# Recognition of an ACT domain-containing protein by a minibinder

The target is an ACT domain-containing protein from Alphaproteobacteria.

Target sequence: MALVLISFFAPDRTGLVAAVAGRLFELGANLGDASFAVLGTGAEMSAVCDIPESLTMDDLQAHLAALPDLQDAKLAVTPFSLDPAHGPAGRVTHRVTVAGGDRPGLVARLSEVFGDFDANIVTMNAEHVPGHKGTARYIIRFAVAIPEGRANSCLATIANTAEELSQTVIFE

Starting binder sequence: MTLREILEDAAEELIDIYLLDNPDPDAEDERNVEIYIPADDGSFDTTERSKDVTLDLDGYTFHMHAEKQPNGGFRIPVTIIRNQ

Folding the sequences together gives this model.
């Protein structure tokens, strides 16, 4: 039994996750934590996987690369030497959406504020949205774990930082 | 811009960038969010410091309370209820 990280980027198509997960099941592999997202016209996936010791990482990579759905994919299989179990920092306490014009360093500045308050970013997604009311937008969505005693100050600082950068912010 | 117009724009923002990606599957549920609208150079010339507005838009009812912030923007607590 060995833990590996599987990652790929490929053209997006319906059934991509099913094809990959189905092949992993046929090989006796068990998925742990995984994420999948569409990026532009492509798709990316990363997954922690528990594979039989009889299956090498090179064999796994060859089996996945043979899938028609991954024909043009950038695919990697590497050892996973970290703890597969989540710690307390993986519990989302707040969701923050930031929207406005794209600014150099926007994600970096917001992320630094979260770091200053010991807030862990659990997920982050950013996308360019086609023009609405004449202006294209950049939308960033954070799911964060903010220590209870620091949440009000953290969110106020986020709001002030976003104001300086002419960004709308939504807290839920 | 009047404060009412700012609130109408905020409701449209909530539809376009929040509600489309976070649809409410249960029409009886309400959502409470806080939206911050940044100051725009010279475009928000209003003397009102706060206002309560209820808006119906695109199948939602928005109960909104706008407060002008020291930084020049607006903080707007919103209760969103899906109609029907």
């Amino acid at each position: 039994m060995a833990l590996v990280l599987i990652s790929f980027f490929a053209p997006d198509r319906t059934g991509l996750v099913a094809a990959v997960a189905g092949r992993l099941f046929e090989l006796g592999a068990n998925l742990g934590d995984a994420s999948f997202a569409v990026l532009g016209t492509g798709a990316e996936m990363s997954a922690v996987c528990d594979i039989p010791e009889s299956l090498t990482m090179d064999d796994l990579q060859a089996h996945l690369a043979a899938l028609p759905d991954l024909q043009d994919a950038k695919l990697a299989v590497t050892p996973f030497s970290l703890d597969p179990a989540h710690g307390p920092a993986g519990r989302v306490t707040h969701r923050v959406t930031v929207a406005g014009g794209d600014r150099p360093g926007l994600v970096a500045r917001l992320s630094e504020v979260f770091g200053d308050f010991d807030a862990n970013i659990v997920t982050m997604n950013a996308e360019h949205v086609p023009g609405h009311k004449g202006t294209a937008r950049y939308i960033i969505r954070f799911a964060v774990a903010i220590p209870e005693g620091r949440a009000n100050s953290c969110l106020a600082t986020i709001a002030n930082t976003a104001e300086e950068l002419s960004q709308t912010v939504i807290f839920e | 811009m009047t404060l009412r117009e700012i609130l109408e724009d905020a409701a449209e923002e909530l539809i376009d960038i929040y509600l489309l990606d976070n649809p409410d599957p249960d029409a009886e549920d309400e959502r409470n969010v806080e939206i911050y609208i940044p100051a725009d150079d010279g475009s928000f010339d209003t003397t009102e410091r706060s206002k309560d507005v209820t808006l119906d838009l695109d199948g939602y009812t928005f109960h909104m309370h706008a407060e002008k912030q020291p930084n020049g923007g607006f903080r707007i607590p919103v209760t969103i209820i899906r109609n029907q």

All structures and outcomes described here are computed predictions, not measurements.

## Round 1: Glu34Arg/Asp45Arg

In the binder's first strand, Glu34 forms a backbone hydrogen bond with target Phe171, while loop residue Asp45 has no lasting target contact. With arginine at both positions, the variant is a much poorer predicted binder and is dropped. It cannot be placed reliably on the target, so no contacts explain the loss.

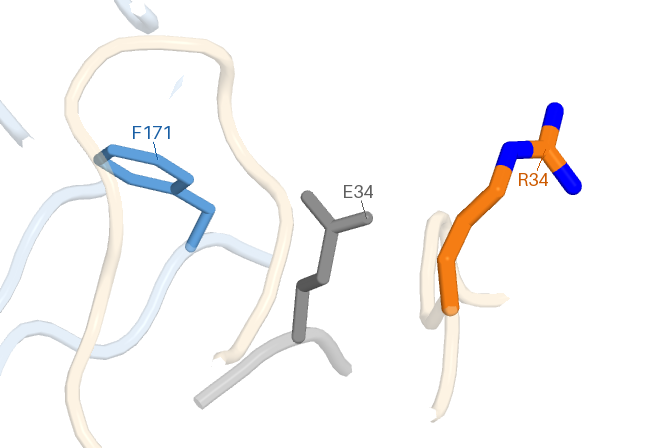
Glu34Arg near target Phe171, with the variant overlaid on the parent's pose (old side chain gray, new one orange, target residues blue). Throughout, dashed lines are the polar contacts of just the one model drawn; the description keeps to bonds found in a majority of the models.

## Round 2: Leu14Ile/Ile37Arg/Ala39Leu

Leu14, in the binder's first helix, rests against target Ile170. Strand residue Ile37 grazes target Glu163 and Thr168, and the backbone of loop residue Ala39 hydrogen-bonds to that same glutamate.

The result is a poorer predicted binder, and the parent sequence stays. Arg37 lies against target Thr168, but neither Ile14 nor Leu39 keeps a steady contact, which may outweigh that gain.

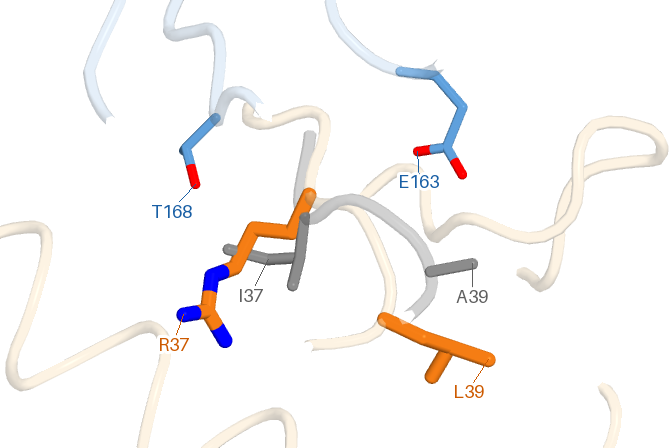
Ile37Arg/Ala39Leu beside target Glu163 and Thr168.

## Round 3: Glu13Tyr/Ala39Tyr

Helix residue Glu13 forms a salt bridge with target Arg137, and Ala39 makes its backbone bond to target Glu163. The two tyrosines give a poorer predicted binder and are discarded.

Tyr39 preserves the backbone bond. Tyr13 contacts target Ala99, Arg137 and Thr168 and hydrogen-bonds to the Ala99 backbone, but this may not repay the lost charge pair.

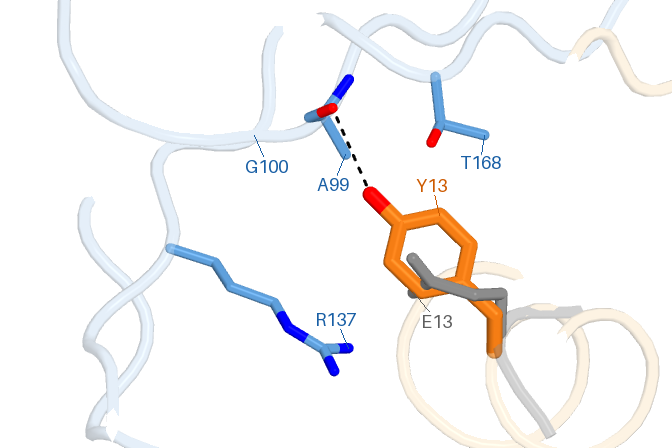
Glu13Tyr among target Ala99, Gly100, Arg137 and Thr168.

## Round 4: Val33Ile/Ala39Ser

Strand residue Val33 sits against target Glu172, while Ala39 bonds to target Glu163 through its backbone alone. This variant is a better predicted binder and becomes the parent sequence.

Ser39 adds a side-chain hydrogen bond to target Glu163, which binder Tyr36 now engages too. Ile33 only brushes target Ile170, Phe171 and Glu172. A small hydroxyl donor suits a carboxylate, making serine a plausible contributor, although neither substitution is tested alone.

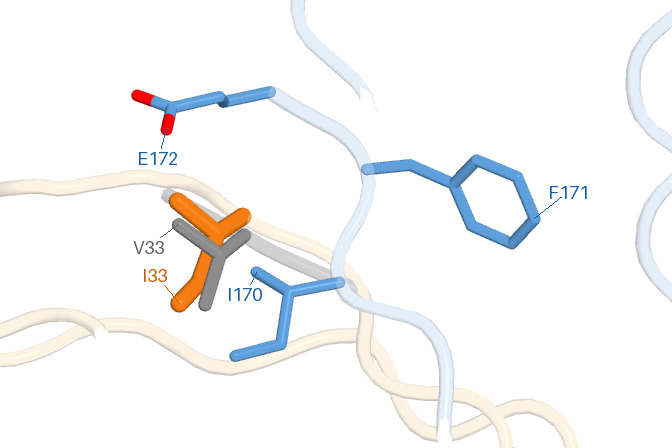
Val33Ile alongside target Ile170, Phe171 and Glu172.

## Round 5: Ile35Met/Gly73Gln

Ile35, in the first strand, covers target Thr168 and Ile170; Gly73, in the fourth, scarcely reaches target Glu163. Together the substitutions make a better predicted binder, and both are carried forward.

Met35 keeps the same partners, while Gln73 leans on target Glu163 and hydrogen-bonds to the backbone of target Ala159. Binder Ile33 also settles against target Ile170. The gain could reflect glutamine's reach, methionine's flexibility or both.

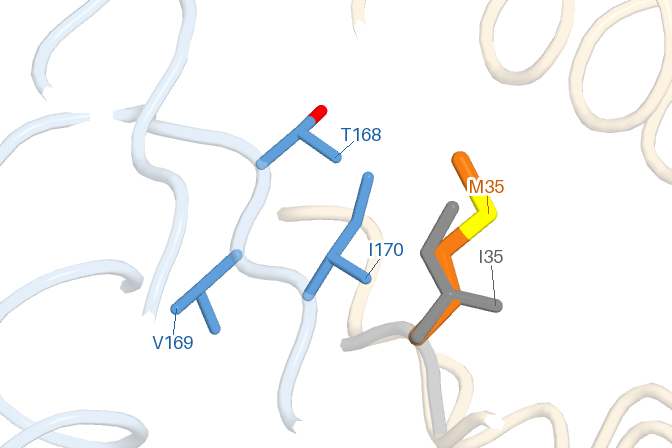
Ile35Met facing target Thr168, Val169 and Ile170.

## Round 6: Leu14Ile/Glu34Arg

Leu14 makes a nonpolar contact with target Ile170, and Glu34 pairs with the backbone of target Phe171. Replacing them yields a much poorer predicted binder, which is set aside. No dependable binding arrangement emerges. Arg34, shared with round 1, is a suspect, though Ile14 also accompanies a loss in round 2.

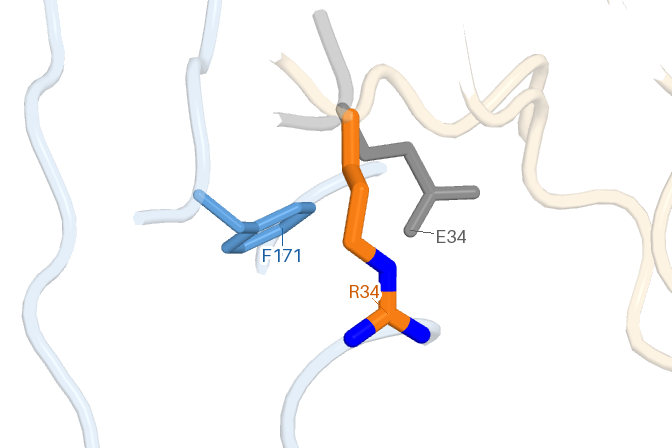
Glu34Arg next to target Phe171.

## Round 7: Ile33Lys/Asn71Arg

In the parent sequence, Ile33 touches target Ile170 and loop residue Asn71 hydrogen-bonds to target Asn160. The variant is a much poorer predicted binder and is not kept.

Salt bridges do form, from Lys33 to target Glu172 and from Arg71 to target Glu164. However, the hydrogen bond to Asn160 disappears, as does that between binder Gln73 and target Ala159. Charged groups are costly to strip of water, so the new pairs may offer little compensation.

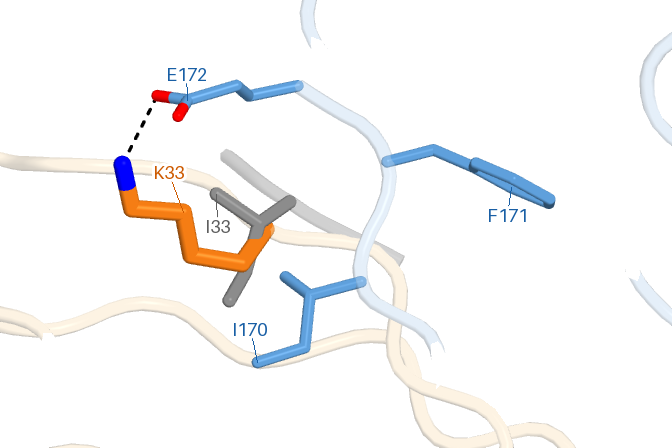
Ile33Lys with target Ile170, Phe171 and Glu172.

## Round 8: Asn22Tyr/Glu34Leu

Loop residue Asn22 has no stable partner on the target, and Glu34 makes its backbone bond to target Phe171. Predicted binding is about the same after substitution, so the parent sequence stands.

Tyr22 remains unengaged. Leu34 retains the backbone bond and adds side-chain contact with target Phe171, suggesting that the negative charge here is dispensable.

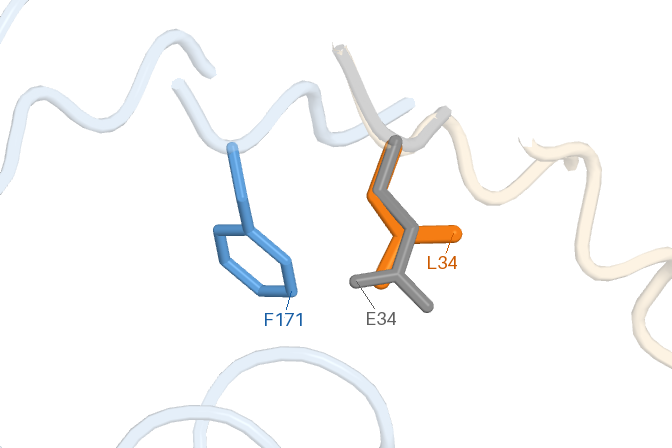
Glu34Leu beside target Phe171.

## Round 9: Asp16Asn/Ile37Met

Helix residue Asp16 lies against target His132 and hydrogen-bonds to it, while Ile37 skims target Thr168. This pair of substitutions produces a poorer predicted binder and is abandoned.

Met37 is as marginal a contact as isoleucine, but Asn16 loses the hydrogen bond and hardly meets the histidine. A carboxylate probably suits that ring better than a neutral amide does.

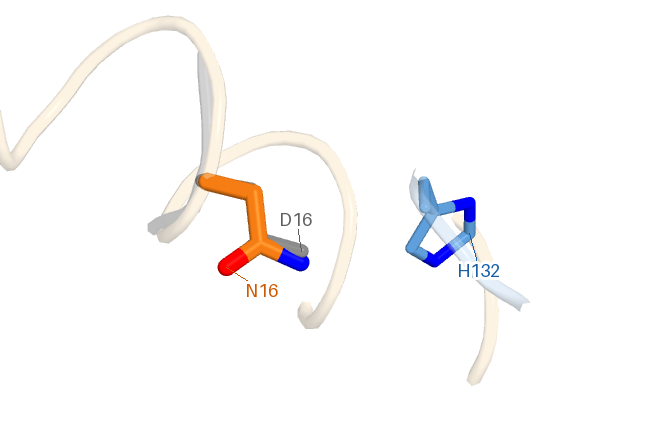
Asp16Asn near target His132.

## Round 10: Asp16Glu/Asp21Gly/Phe44Ala

Asp16 bonds to target His132. Loop residue Asp21 forms a salt bridge with target Arg141 but also lies near the like-charged target Glu127. Phe44, also in a loop, has no persistent target contact. The triple variant is a better predicted binder and takes over as the parent sequence.

Glu16 preserves the histidine contacts, while Gly21 gives up both the salt bridge and the likely repulsion. Binder Ile17 now reaches target Ala99, and binder Asp40 hydrogen-bonds to target Ser166. Relief of repulsion may help, but the three effects cannot be separated.

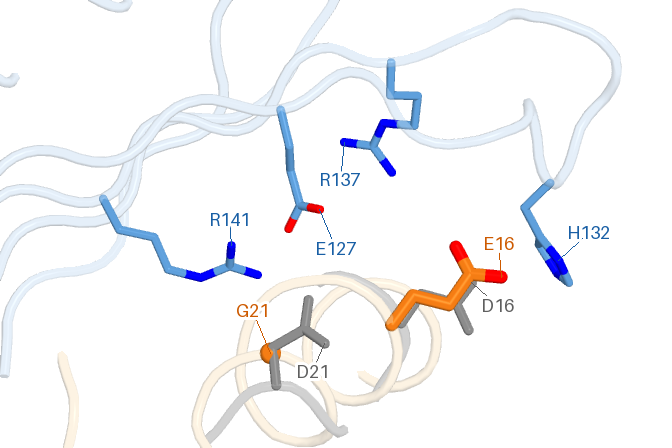
Asp16Glu/Asp21Gly with target Glu127, His132, Arg137 and Arg141.

## Round 11: Gly21Ala/Asn22Gly/Asn71Glu

Gly21 and Asn22 lightly touch target Arg141, and Asn71 hydrogen-bonds to target Asn160. A poorer predicted binder results, leaving the parent sequence in place.

Little contact is at stake at positions 21 and 22. Glu71 still touches target Asn160 but no longer bonds to it, and binder Gln73 switches from the target's Ala159 backbone to Asn160. As in round 7, disturbing this polar network may be costly.

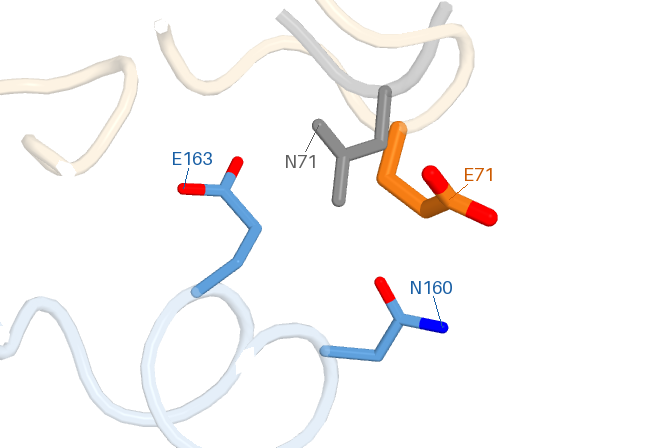
Asn71Glu near target Asn160 and Glu163.

## Round 12: Glu12Tyr/Glu13Lys/Tyr36Leu

Helix residue Glu12 grazes target His132 and Lys133, while Glu13 bonds to target Arg137 and Thr168. Strand residue Tyr36 spans target Ala159, Val169 and Phe171. The variant proves a poorer predicted binder and is dropped.

Tyr12 finds no steady partner, and Lys13 replaces a salt bridge with a positive charge near the target arginine. Leu36 keeps its backbone bond to target Val169, but its side chain reaches only Phe171. Both charge reversal and reduced coverage are plausible causes.

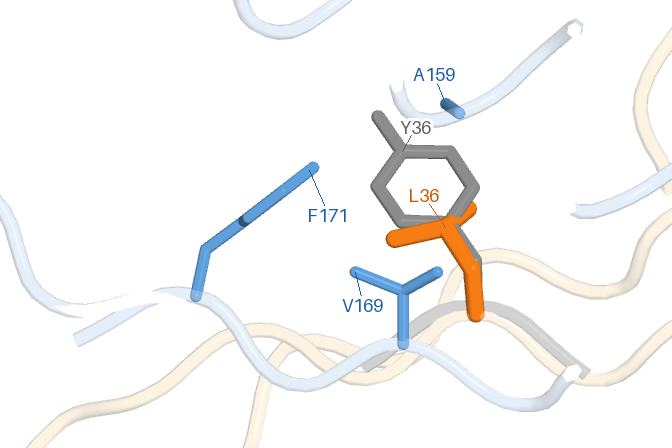
Tyr36Leu with target Ala159, Val169 and Phe171.

## Round 13: Ile17Leu/Glu34Phe

Helix residue Ile17 nestles among target Ala99, Ile139 and Ile170, and Glu34 pairs with target Phe171. The substitutions give a poorer predicted binder, and neither is retained.

Both positions keep their partners, and the Phe34 ring adds contact with target Phe171. Yet binder Glu13 loses its hydrogen bond to target Thr168, and binder Tyr18 leaves target Ile170, perhaps because the helix sits differently.

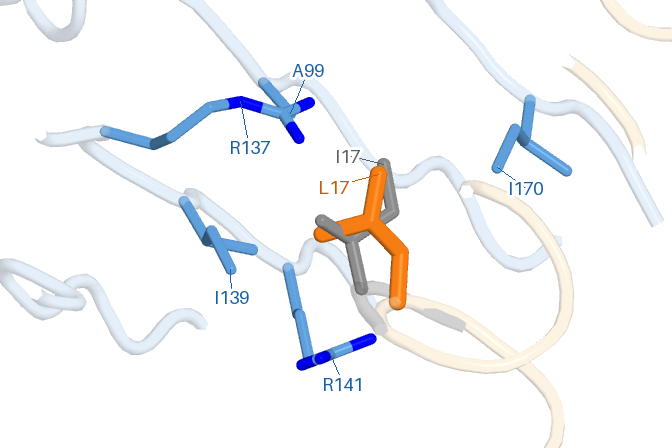
Ile17Leu among target Ala99, Arg137, Ile139, Arg141 and Ile170.

## Round 14: Glu34Arg/Ser39Asn

Glu34 bonds to the backbone of target Phe171, and Ser39 holds target Glu163 through both backbone and hydroxyl. This variant is a much poorer predicted binder and goes no further.

As with every Arg34 variant, its placement is uncertain. The recurrence implicates arginine without revealing a mechanism, and Asn39 may contribute.

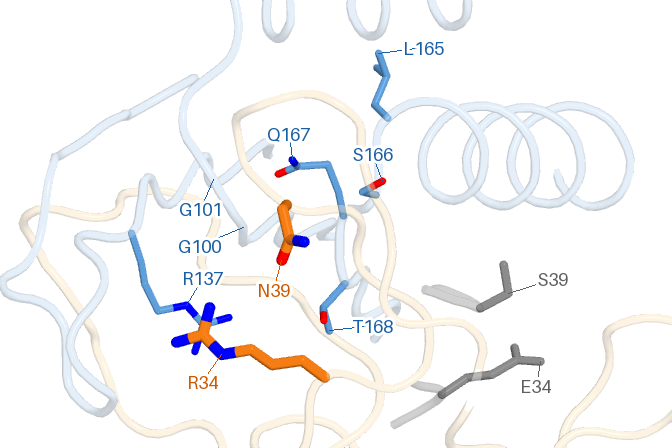
Glu34Arg/Ser39Asn overlaid on the parent's pose, with target Gly100, Gly101, Arg137 and Leu165 through Thr168.

## Round 15: Ile17Trp/Tyr18Phe

Ile17 occupies the target's Ala99, Ile139 and Ile170 patch; neighboring Tyr18 touches target Ile170 and hydrogen-bonds to target Glu172. The outcome is a comparable predicted binder, and the parent sequence is unchanged.

Both new rings reach target Thr97. Phe18 lacks the bonding hydroxyl, however, and binder Glu13 and Leu14 lose hold of target Thr168 and Ile170, respectively. Gains and losses appear to cancel.

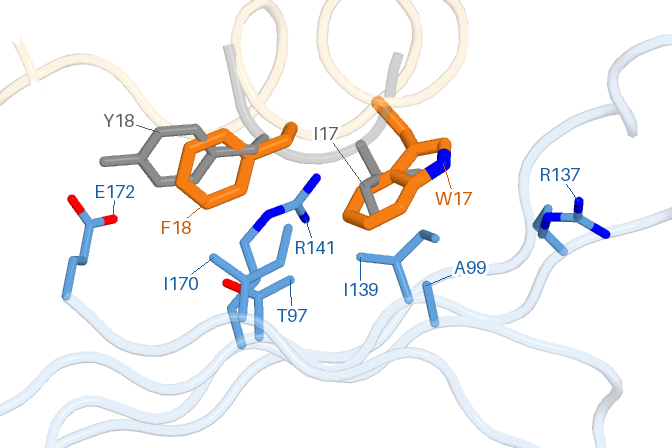
Ile17Trp/Tyr18Phe with target Thr97, Ala99, Arg137, Ile139, Arg141, Ile170 and Glu172.

## Round 16: Leu14Phe/Ser39Arg

Leu14 abuts target Ile170, and Ser39 hydrogen-bonds to target Glu163. Enlarging both gives a much poorer predicted binder, which is discarded.

Phe14 keeps its partner, and Arg39 retains the backbone bond but forms no salt bridge to replace the hydroxyl's bond. Binder Ile17 parts from target Ala99, and binder Met35 from target Thr168, suggesting that the added bulk unsettles the fit.

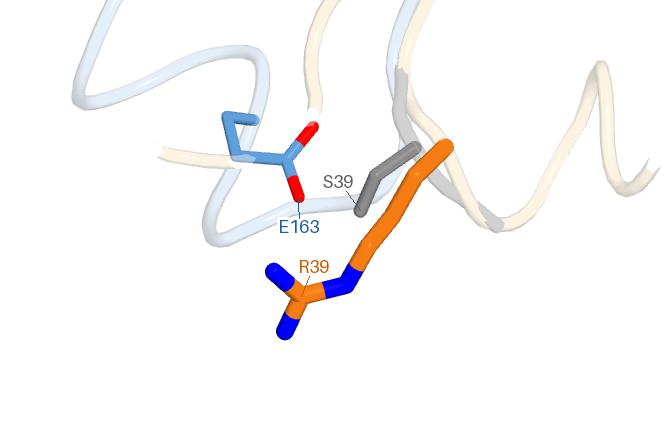
Ser39Arg beside target Glu163.

## The final design

The best design is that of round 10, a much better predicted binder than the starting sequence. It carries Asp16Glu/Asp21Gly/Val33Ile/Ile35Met/Ala39Ser/Phe44Ala/Gly73Gln.

Final binder sequence: MTLREILEDAAEELIEIYLLGNPDPDAEDERNIEMYIPSDDGSADTTERSKDVTLDLDGYTFHMHAEKQPNGQFRIPVTIIRNQ

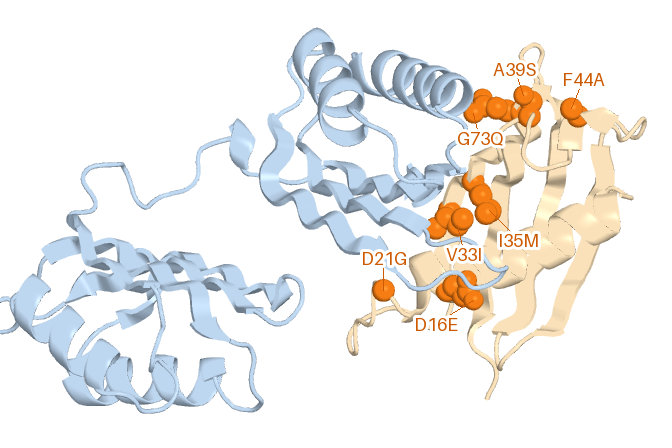
The final complex, with the target pale blue, the binder pale orange and side chains that differ from the start as orange spheres.

## What this target wants from a binder

The predictions favor a binder strand that pairs, through the backbones of positions 34 and 36, with target Phe171 and Val169. Around target Ile170 they favor a largely nonpolar cluster of binder Leu14, Ile17, Tyr18, Ile33 and Met35, with the broad ring of Tyr36 extending to target Ala159.

Nearby, they favor matched polar groups: acids at binder positions 13 and 16 for target Arg137 and His132, a small hydroxyl at 39 for target Glu163, and neutral amides at 71 and 73 for target Asn160 and the Ala159 backbone. An acid at binder position 21 appears unnecessary.

Because substitutions always come in groups, these preferences are inferences. The clearest thing to avoid in the binder is arginine at 34, followed by bulky residues at 39, replacement of Leu14, charges at 33 or 71, and loss of the acid at 13 or 16.